# Mutating a nanobody against a Flammeovirga phosphatase domain

The starting design was a nanobody modelled against a PPM-type phosphatase domain-containing protein from Flammeovirga. Residues are numbered sequentially along each chain shown, without an antibody numbering scheme.

Target sequence: MEKIKIDIGGYTRPIAGEKKNGDAIFIHQQEDICFFAVIDGIGHGAPAFEISQKIKAFISQNFHTDISRLIQETHQHMLGSEGAALGIGTILHNTLYFGSLGNITCRVINDGNVTLLSTDGLLGVRGRTAKVSSRNLHDEDVILMYSDGVDSSFANEKFKNYHLFSSEILAKKIIKQWGSIFDDASLIAVKIRK

Starting nanobody: QVQLVETGGGLVQPGGSLRLSCTASGFTFGDYIMHWVRQAPGKGLEWLSSINPSSSYTSYADSVKGRFTISRDNAKNTLYLQMNSLQPDDTAVYFCAREDILSVYSTLDYWGQGTQVTVSS

The two are predicted to dock like this:
Amino acid sequence: MEKIKIDIGGYTRPIAGEKKNGDAIFIHQQEDICFFAVIDGIGHGAPAFEISQKIKAFISQNFHTDISRLIQETHQHMLGSEGAALGIGTILHNTLYFGSLGNITCRVINDGNVTLLSTDGLLGVRGRTAKVSSRNLHDEDVILMYSDGVDSSFANEKFKNYHLFSSEILAKKIIKQWGSIFDDASLIAVKIRK
Amino acid sequence: QVQLVETGGGLVQPGGSLRLSCTASGFTFGDYIMHWVRQAPGKGLEWLSSINPSSSYTSYADSVKGRFTISRDNAKNTLYLQMNSLQPDDTAVYFCAREDILSVYSTLDYWGQGTQVTVSS
Repeated sequence: MEKIKIDIGGYTRPIAGEKKNGDAIFIHQQEDICFFAVIDGIGHGAPAFEISQKIKAFISQNFHTDISRLIQETHQHMLGSEGAALGIGTILHNTLYFGSLGNITCRVINDGNVTLLSTDGLLGVRGRTAKVSSRNLHDEDVILMYSDGVDSSFANEKFKNYHLFSSEILAKKIIKQWGSIFDDASLIAVKIRK
Repeated sequence: QVQLVETGGGLVQPGGSLRLSCTASGFTFGDYIMHWVRQAPGKGLEWLSSINPSSSYTSYADSVKGRFTISRDNAKNTLYLQMNSLQPDDTAVYFCAREDILSVYSTLDYWGQGTQVTVSS
């Protein structure tokens, strides 16, 4: 299988006025896998930070390629907490896999704009079997995975220069312009080249 | 202070095997993703393998897949690399390295001093 080139980057910042971020992101990229997660601890400030950091630590220590099972394991680990939203993406060979529990959005942008399905729920509180979507990747695909602190309107006609920026710079630009001041905001961008 | 110490290198004939160890101190070893990286004479760094704390996922570079096996013993704070079917092109200094889990990106923040592996007939 022809090897694809992956540029992955992320940005996260707390709600205005807080130093502790209730969101977290995790990125792990090696030759055989690109694994990434967005975590949105319920609320904001220190309580949400404790939740999101606990989840990040668990994922970094225990990740594997079965997204639905990993979300289930993470849900069990966080039982009794106030809860979180969790989205997990992996790229294996030429295929993107995405699963979530709660309000994490994943979109693939190229000629068109496709939003992958999320699973309703609240990690650690109201669990469900996460449905895992898959999609073959094409040259120039841009994958965006983000918390609900990011206004999805960034995808309108105005912001079409995705190819001009590294994924990290792209994530920062999207959050600076479309991140809500009323929420923690996190975004991971992934740019594909074949 | 974070320390990583590699052992187990040496001279081996083509087709032979070696097992490298990396003993960690100064941090909670069982919390960190760990890596093996090598540097052949006059070459850049080549990433080889990684393993997460629970050993639920291991990764290998194509150049060593099927020949090398990464493992860890968290109770002994030790990372291992079993190297089989060694060839002259495997001659290098072998380093273990720790992945920084505090940043957004998987960067290698602490490295051992390395152990020399020489494969020659």

The nanobody's CDR2 lay against target residues Q61 to T65, where a helix runs into a loop, and CDR1 reached target H28, Q61 and F63. Framework residue W47 rested on target Q30 and E31. CDR3 crossed the target strands carrying G10 and I25 to H28 and extended to target E168.

All structures were computed, and every effect on binding is a judgment drawn from a prediction model's assessment of the interface, not a measurement. Each round mutated the best design so far, called the template.

## Round 1: Y105->R

The CDR3 mutation Y105->R was predicted to stabilize the complex. Tyrosine had packed against target G9, I27 and E168, with hydrogen bonds to E168 and the G10 backbone. Arginine replaced these with a salt bridge to E168, and the charge pairing probably outweighed the lost packing. The variant became the template.

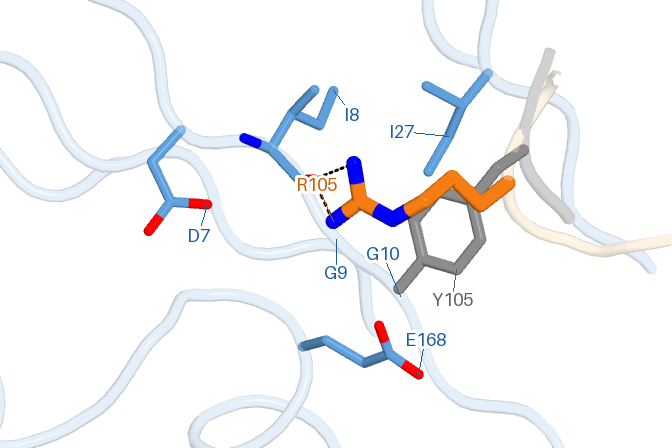
Y105->R near target G10, I27 and E168, with the old side chain gray, the new one orange and target residues blue. The close-ups each come from a single predicted structure, whose polar contacts are dashed; the text counts only contacts that most of the models share.

## Round 2: S54->P/Y57->R

Together, S54->P/Y57->R in CDR2 were expected to hurt severely and were dropped. Binder S54 had hydrogen-bonded to target Q61 and N62, while Y57 lay against target D32, I33 and F63 to T65. The variant could not be placed reliably, so any explanation is an inference: proline lacks serine's hydrogen-bond donors, and arginine may substitute poorly for an aromatic ring.

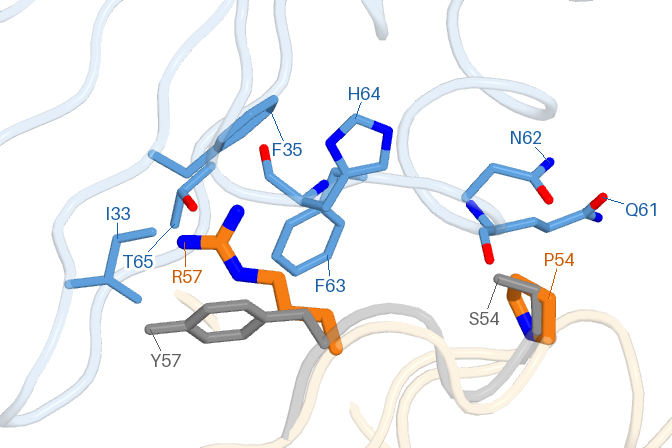
S54->P/Y57->R laid onto the template's pose, near target I33 and Q61 to T65.

## Round 3: N52->M

On its own, N52->M was predicted to destabilize the complex greatly, so the template stood. This CDR2 asparagine had packed against target F63 and hydrogen-bonded to its backbone. No dependable pose emerged, but methionine is longer and has no amide, which suggests that the site needs a short polar group.

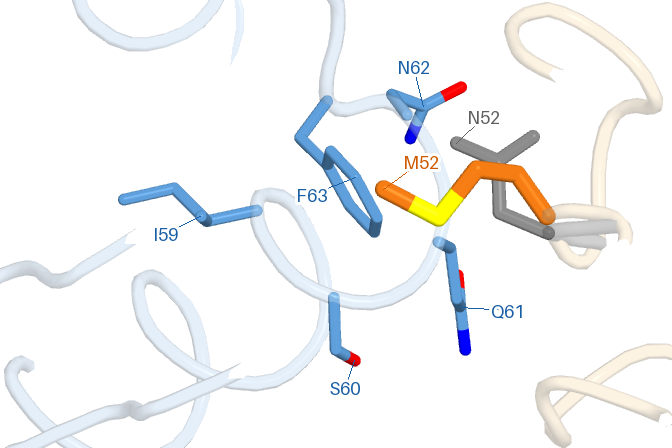
N52->M superimposed on the template's pose, beside target S60 to F63.

## Round 4: S50->Y/S56->L

The CDR2 pair S50->Y/S56->L was expected to hurt and was not kept. Tyrosine gained hydrogen bonds to target H28 and D32, where serine had made little contact. Leucine, however, traded hydrogen bonds to the target's N62 and F63 backbone for packing on N62 and H64, and binder W47 lost its hold on target Q30 and E31. Either loss could have outweighed the gains.

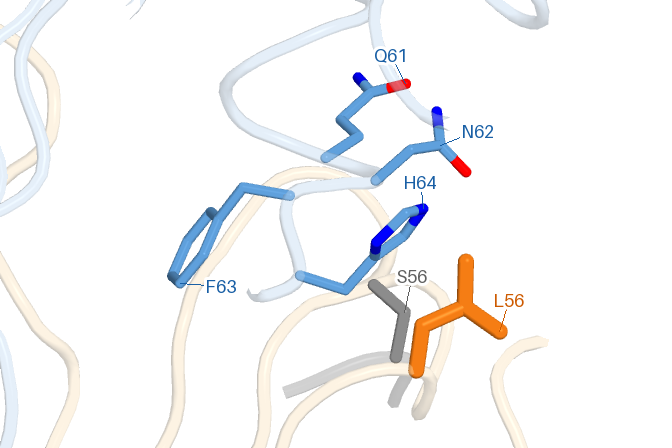
S56->L beside target N62, F63 and H64.

## Round 5: E99->L/S106->H

For E99->L/S106->H in CDR3, the prediction was strong destabilization, and the template was retained. Binder E99 had hydrogen-bonded to target H28, and S106 to the backbone of target I27. Removing one polar group and enlarging the other may have spoiled the fit along this strand, although the variant's placement was too uncertain to tell.

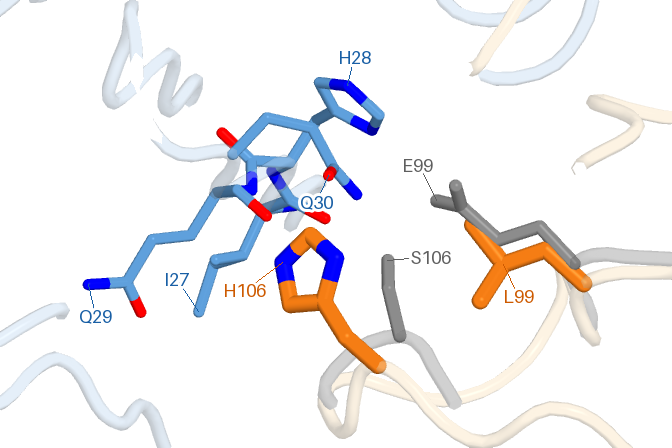
E99->L/S106->H next to target I27 to Q30.

## Round 6: N52->Q/V104->W

The mutations N52->Q/V104->W were expected to hurt badly and were set aside without a trustworthy pose. Glutamine kept the amide but held it farther out, perhaps too far for the bond to the target F63 backbone. In CDR3, tryptophan may have been too bulky where valine had touched target G10 and I25. The two effects could not be separated.

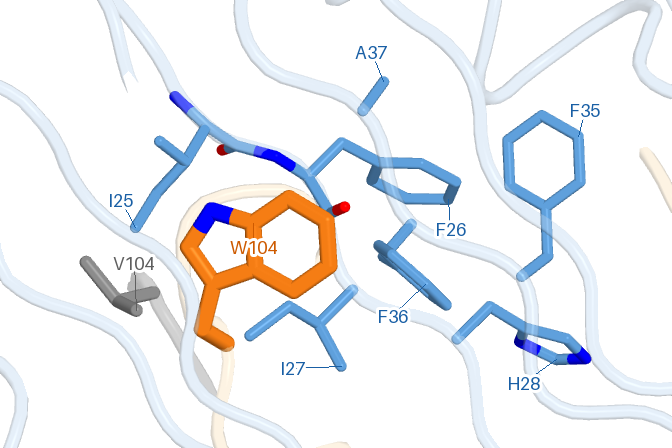
V104->W laid onto the template's pose, near target I25, F26 and I27.

## Round 7: N52->F/S56->W

A large destabilization was predicted for N52->F/S56->W, leaving the template unchanged. Both original CDR2 residues had hydrogen-bonded to the target backbone around N62 and F63. Large aromatic groups probably could not reproduce that close polar approach, though no reliable model showed how they sat.

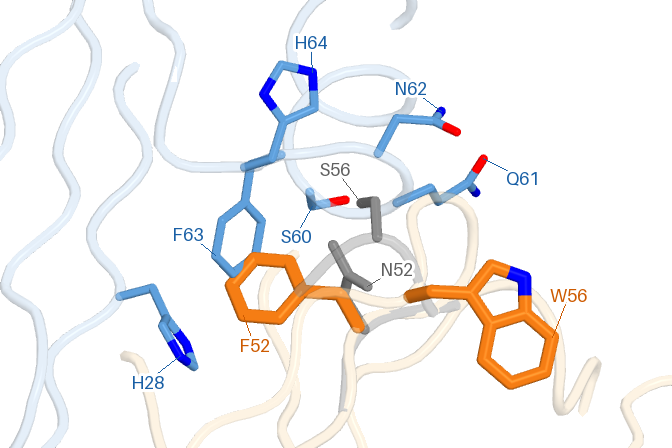
N52->F/S56->W overlaid on the template's pose, near target H28 and S60 to H64.

## Round 8: D31->K/E99->R

The double charge reversal D31->K/E99->R was expected to hurt greatly and was discarded. In the template, D31 of CDR1 hydrogen-bonded to target Q61, and E99 of CDR3 to target H28. Long cationic side chains could have disrupted either bond, but the variant had no clear placement, and this round could not apportion the blame.

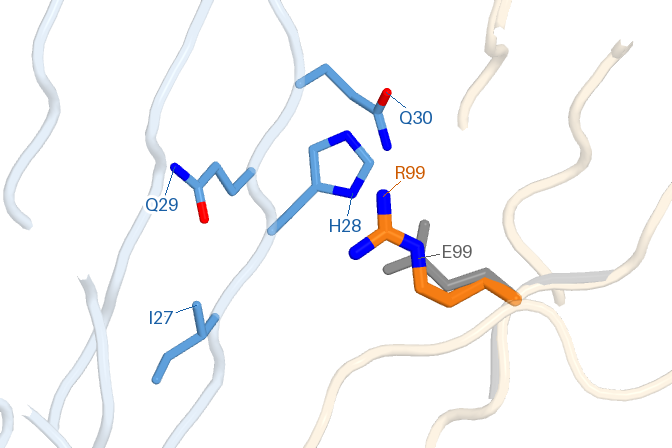
E99->R laid onto the template's pose, beside target I27 to Q30.

## Round 9: L102->D/V104->N

The CDR3 pair L102->D/V104->N was expected to help, and it became the template. Leucine had only grazed target K56, whereas aspartate formed a salt bridge with this helix residue. Asparagine gave up valine's contact with target I25, touched target E168 and made a backbone-to-backbone hydrogen bond with target G10. Binder E99 and S106 also gained packing against target H28. Either mutation might have supplied the benefit.

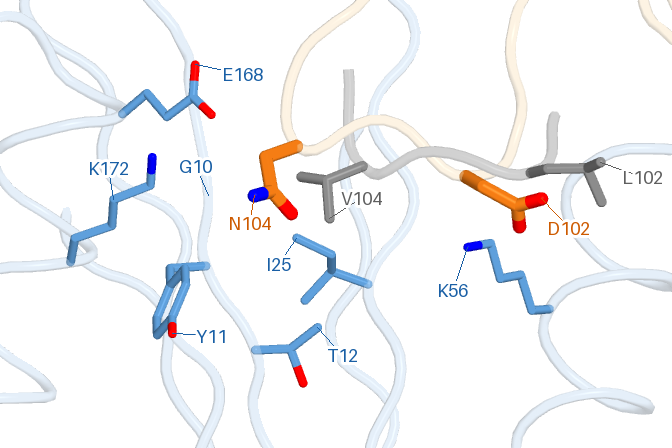
L102->D/V104->N among target G10, I25, K56 and E168.

## Round 10: P53->F/R105->K

With P53->F/R105->K, the complex was predicted to be far less stable, and neither mutation was kept. Binder P53 in CDR2 had rested on target Q61, and R105 had paired with target E168. Phenylalanine may have crowded the helix or reshaped CDR2, while lysine preserved the charge but shortened the reach. Without a credible pose, both ideas remained conjecture.

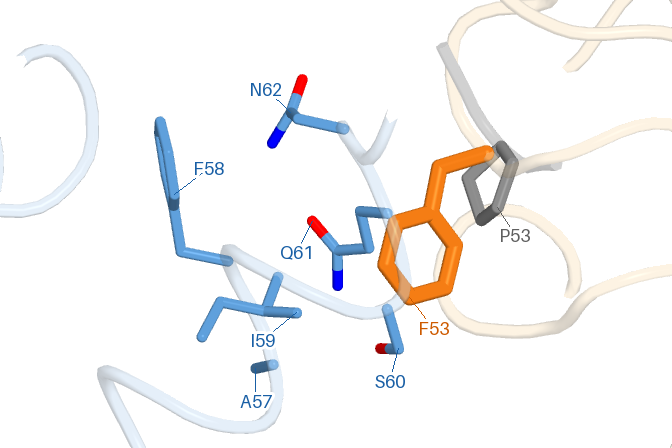
P53->F superimposed on the template's pose, against target A57 to N62.

## Round 11: S59->G/D102->S

The combination S59->G/D102->S was predicted to stabilize the complex and was carried forward. Binder position 59 in CDR2 hardly met target D32 before or after, and serine at 102 gave up the salt bridge to target K56, so the local contacts did not explain the gain. An indirect effect was possible, since binder Y57 gained a hydrogen bond and packing with target H28, and W47 reached target D32.

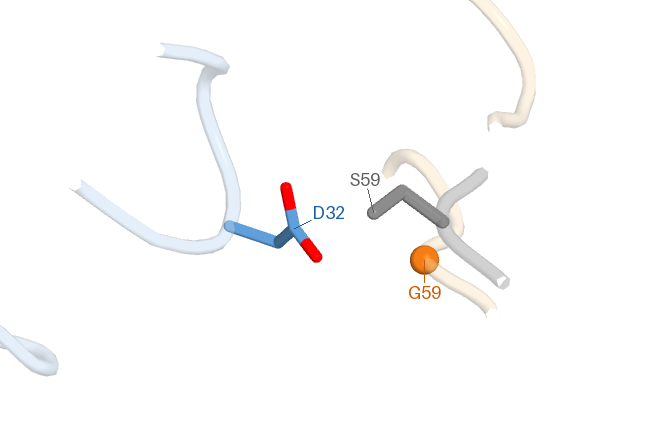
S59->G beside target D32.

## Round 12: D31->G/E99->H

Predicted stability was essentially unchanged by D31->G/E99->H, so the template stayed. Glycine lost the hydrogen bond to target Q61, and histidine lost the one to target H28 while still packing against that residue. Neither bond therefore seemed indispensable.

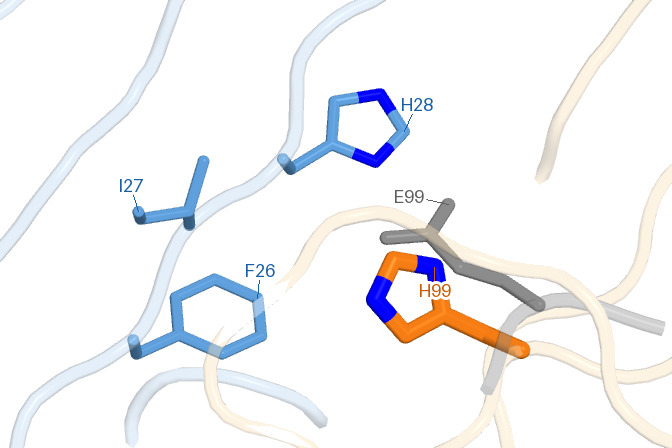
E99->H near target F26, I27 and H28.

## Round 13: I33->G/S56->H

Introducing I33->G/S56->H into the nanobody was expected to hurt severely, and the variant was dropped. Binder I33 in CDR1 had packed against target F26 and F63, a hydrophobic contact that glycine could hardly supply. Histidine may also have been too large for serine's place against the target N62 and F63 backbone. The pose was too doubtful to distinguish these causes.

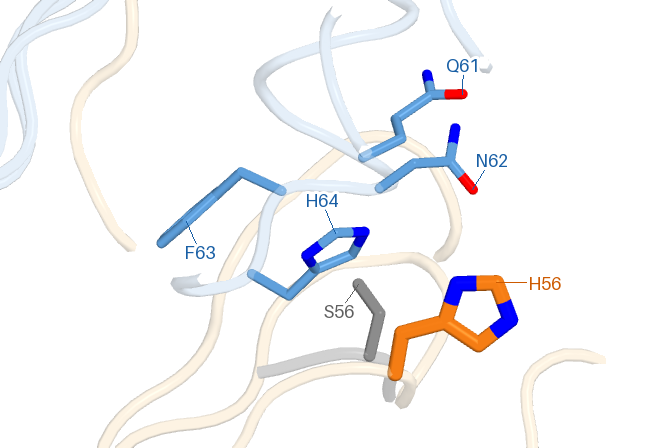
S56->H laid onto the template's pose, beside target Q61 to H64.

## Round 14: S50->N

The single CDR2 mutation S50->N was predicted to destabilize the complex sharply and was rejected. Serine had only brushed target H28 and Q30, whereas asparagine hydrogen-bonded to H28. Meanwhile binder Y57 lost its own bond to H28, and binder I33 and H35 lost packing on target F26 and Q30, respectively. As with tyrosine in round 4, a new bond from this position apparently came at its neighbors' expense.

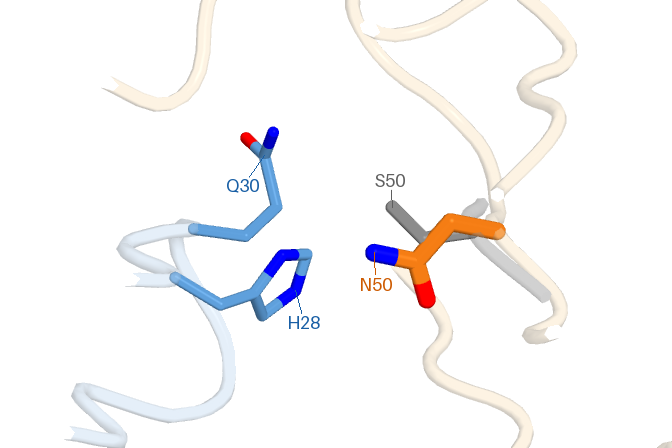
S50->N next to target H28 and Q30.

## Round 15: N52->H/S54->D

In CDR2, N52->H/S54->D was expected to hurt a great deal, and the template held. The original residues had hydrogen-bonded along target Q61 to F63, largely to the backbone. No convincing pose was found, but a ring at binder position 52 may have fitted poorly, and aspartate cannot donate a hydrogen bond as serine's hydroxyl does.

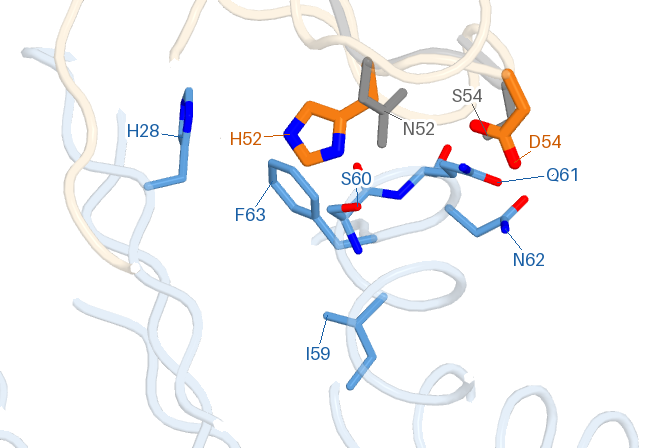
N52->H/S54->D overlaid on the template's pose, near target Q61, N62 and F63.

## Round 16: P53->Q/S106->Q

The glutamine mutations P53->Q/S106->Q were predicted to destabilize the complex greatly and were not adopted. Binder Q53 still touched target Q61 and added a hydrogen bond to target S60, while Q106 gained one to target H28 but left target I27. Binder I33, H35 and W47 lost packing on target F63, Q30 and D32, respectively, and binder D62 approached the like-charged target E31. The longer side chains may have shifted the whole interface.

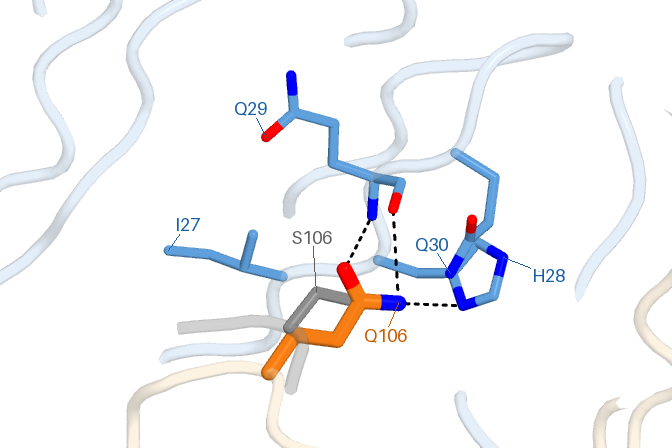
S106->Q alongside target I27 to Q30.

## Round 17: D31->K/N104->V

The pair D31->K/N104->V was expected neither to help nor to hurt appreciably, and the template was kept. Lysine lost the hydrogen bond to target Q61, while valine packed against target I25, as asparagine did in this template. Tolerance of lysine here suggested that E99->R had caused the damage in round 8, although the templates differed.

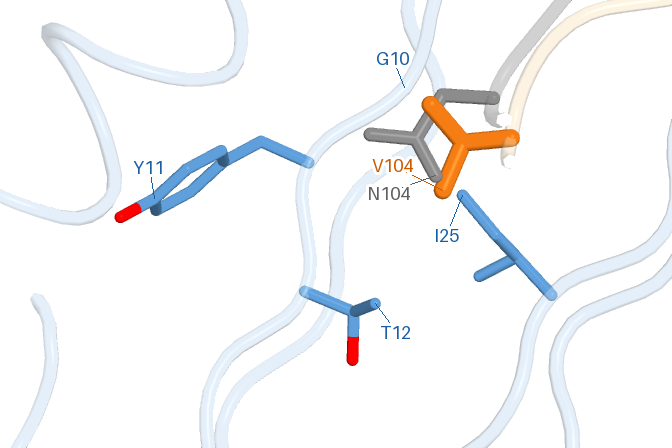
N104->V near target G10, T12 and I25.

## The best design and what the target favors

The best design came from round 11 and carried S59->G/L102->S/V104->N/Y105->R relative to the start. Its interface was modelled with confidence, and its complex was predicted to be far more stable than the starting one.

Final nanobody: QVQLVETGGGLVQPGGSLRLSCTASGFTFGDYIMHWVRQAPGKGLEWLSSINPSSSYTGYADSVKGRFTISRDNAKNTLYLQMNSLQPDDTAVYFCAREDISSNRSTLDYWGQGTQVTVSS

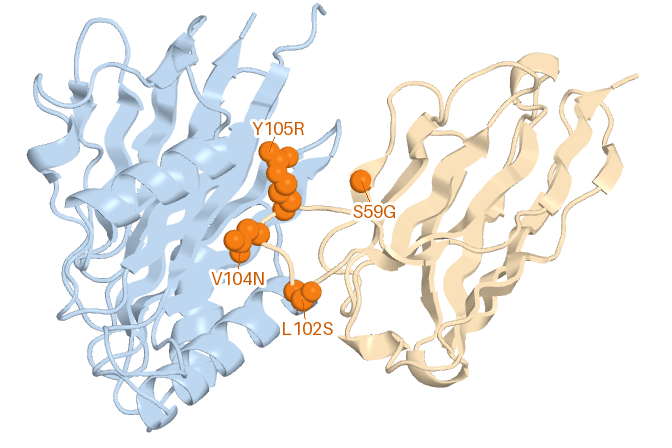
The final complex, with the target pale blue, the binder pale orange and side chains that differ from the start as orange spheres.

The predictions favor a compact CDR2 against target Q61 to H64, with binder N52, S54 and S56 supplying short polar groups to the target backbone and P53 resting on Q61. Every variant that altered these positions fared worse, although only N52 was changed alone. Around them, the favored designs keep hydrophobic binder I33 against target F26 and F63, aromatic Y57 against target H28, D32 and F63, and W47 against target Q30 to D32.

In CDR3, the predictions favor arginine at 105 opposite target E168, the only benefit traced to a single mutation, and a small serine at 106 along the target strand. Binder position 99 accepts glutamate or histidine against target H28, position 104 accepts valine or asparagine, and positions 31 and 102 do not appear to need a negative charge.

The changes to avoid are larger side chains at binder positions 50 and 52 and, on the evidence of paired mutations, at 53, 56 and 106. On this target, an added hydrogen bond is not expected to help if the surrounding packing is lost in making it.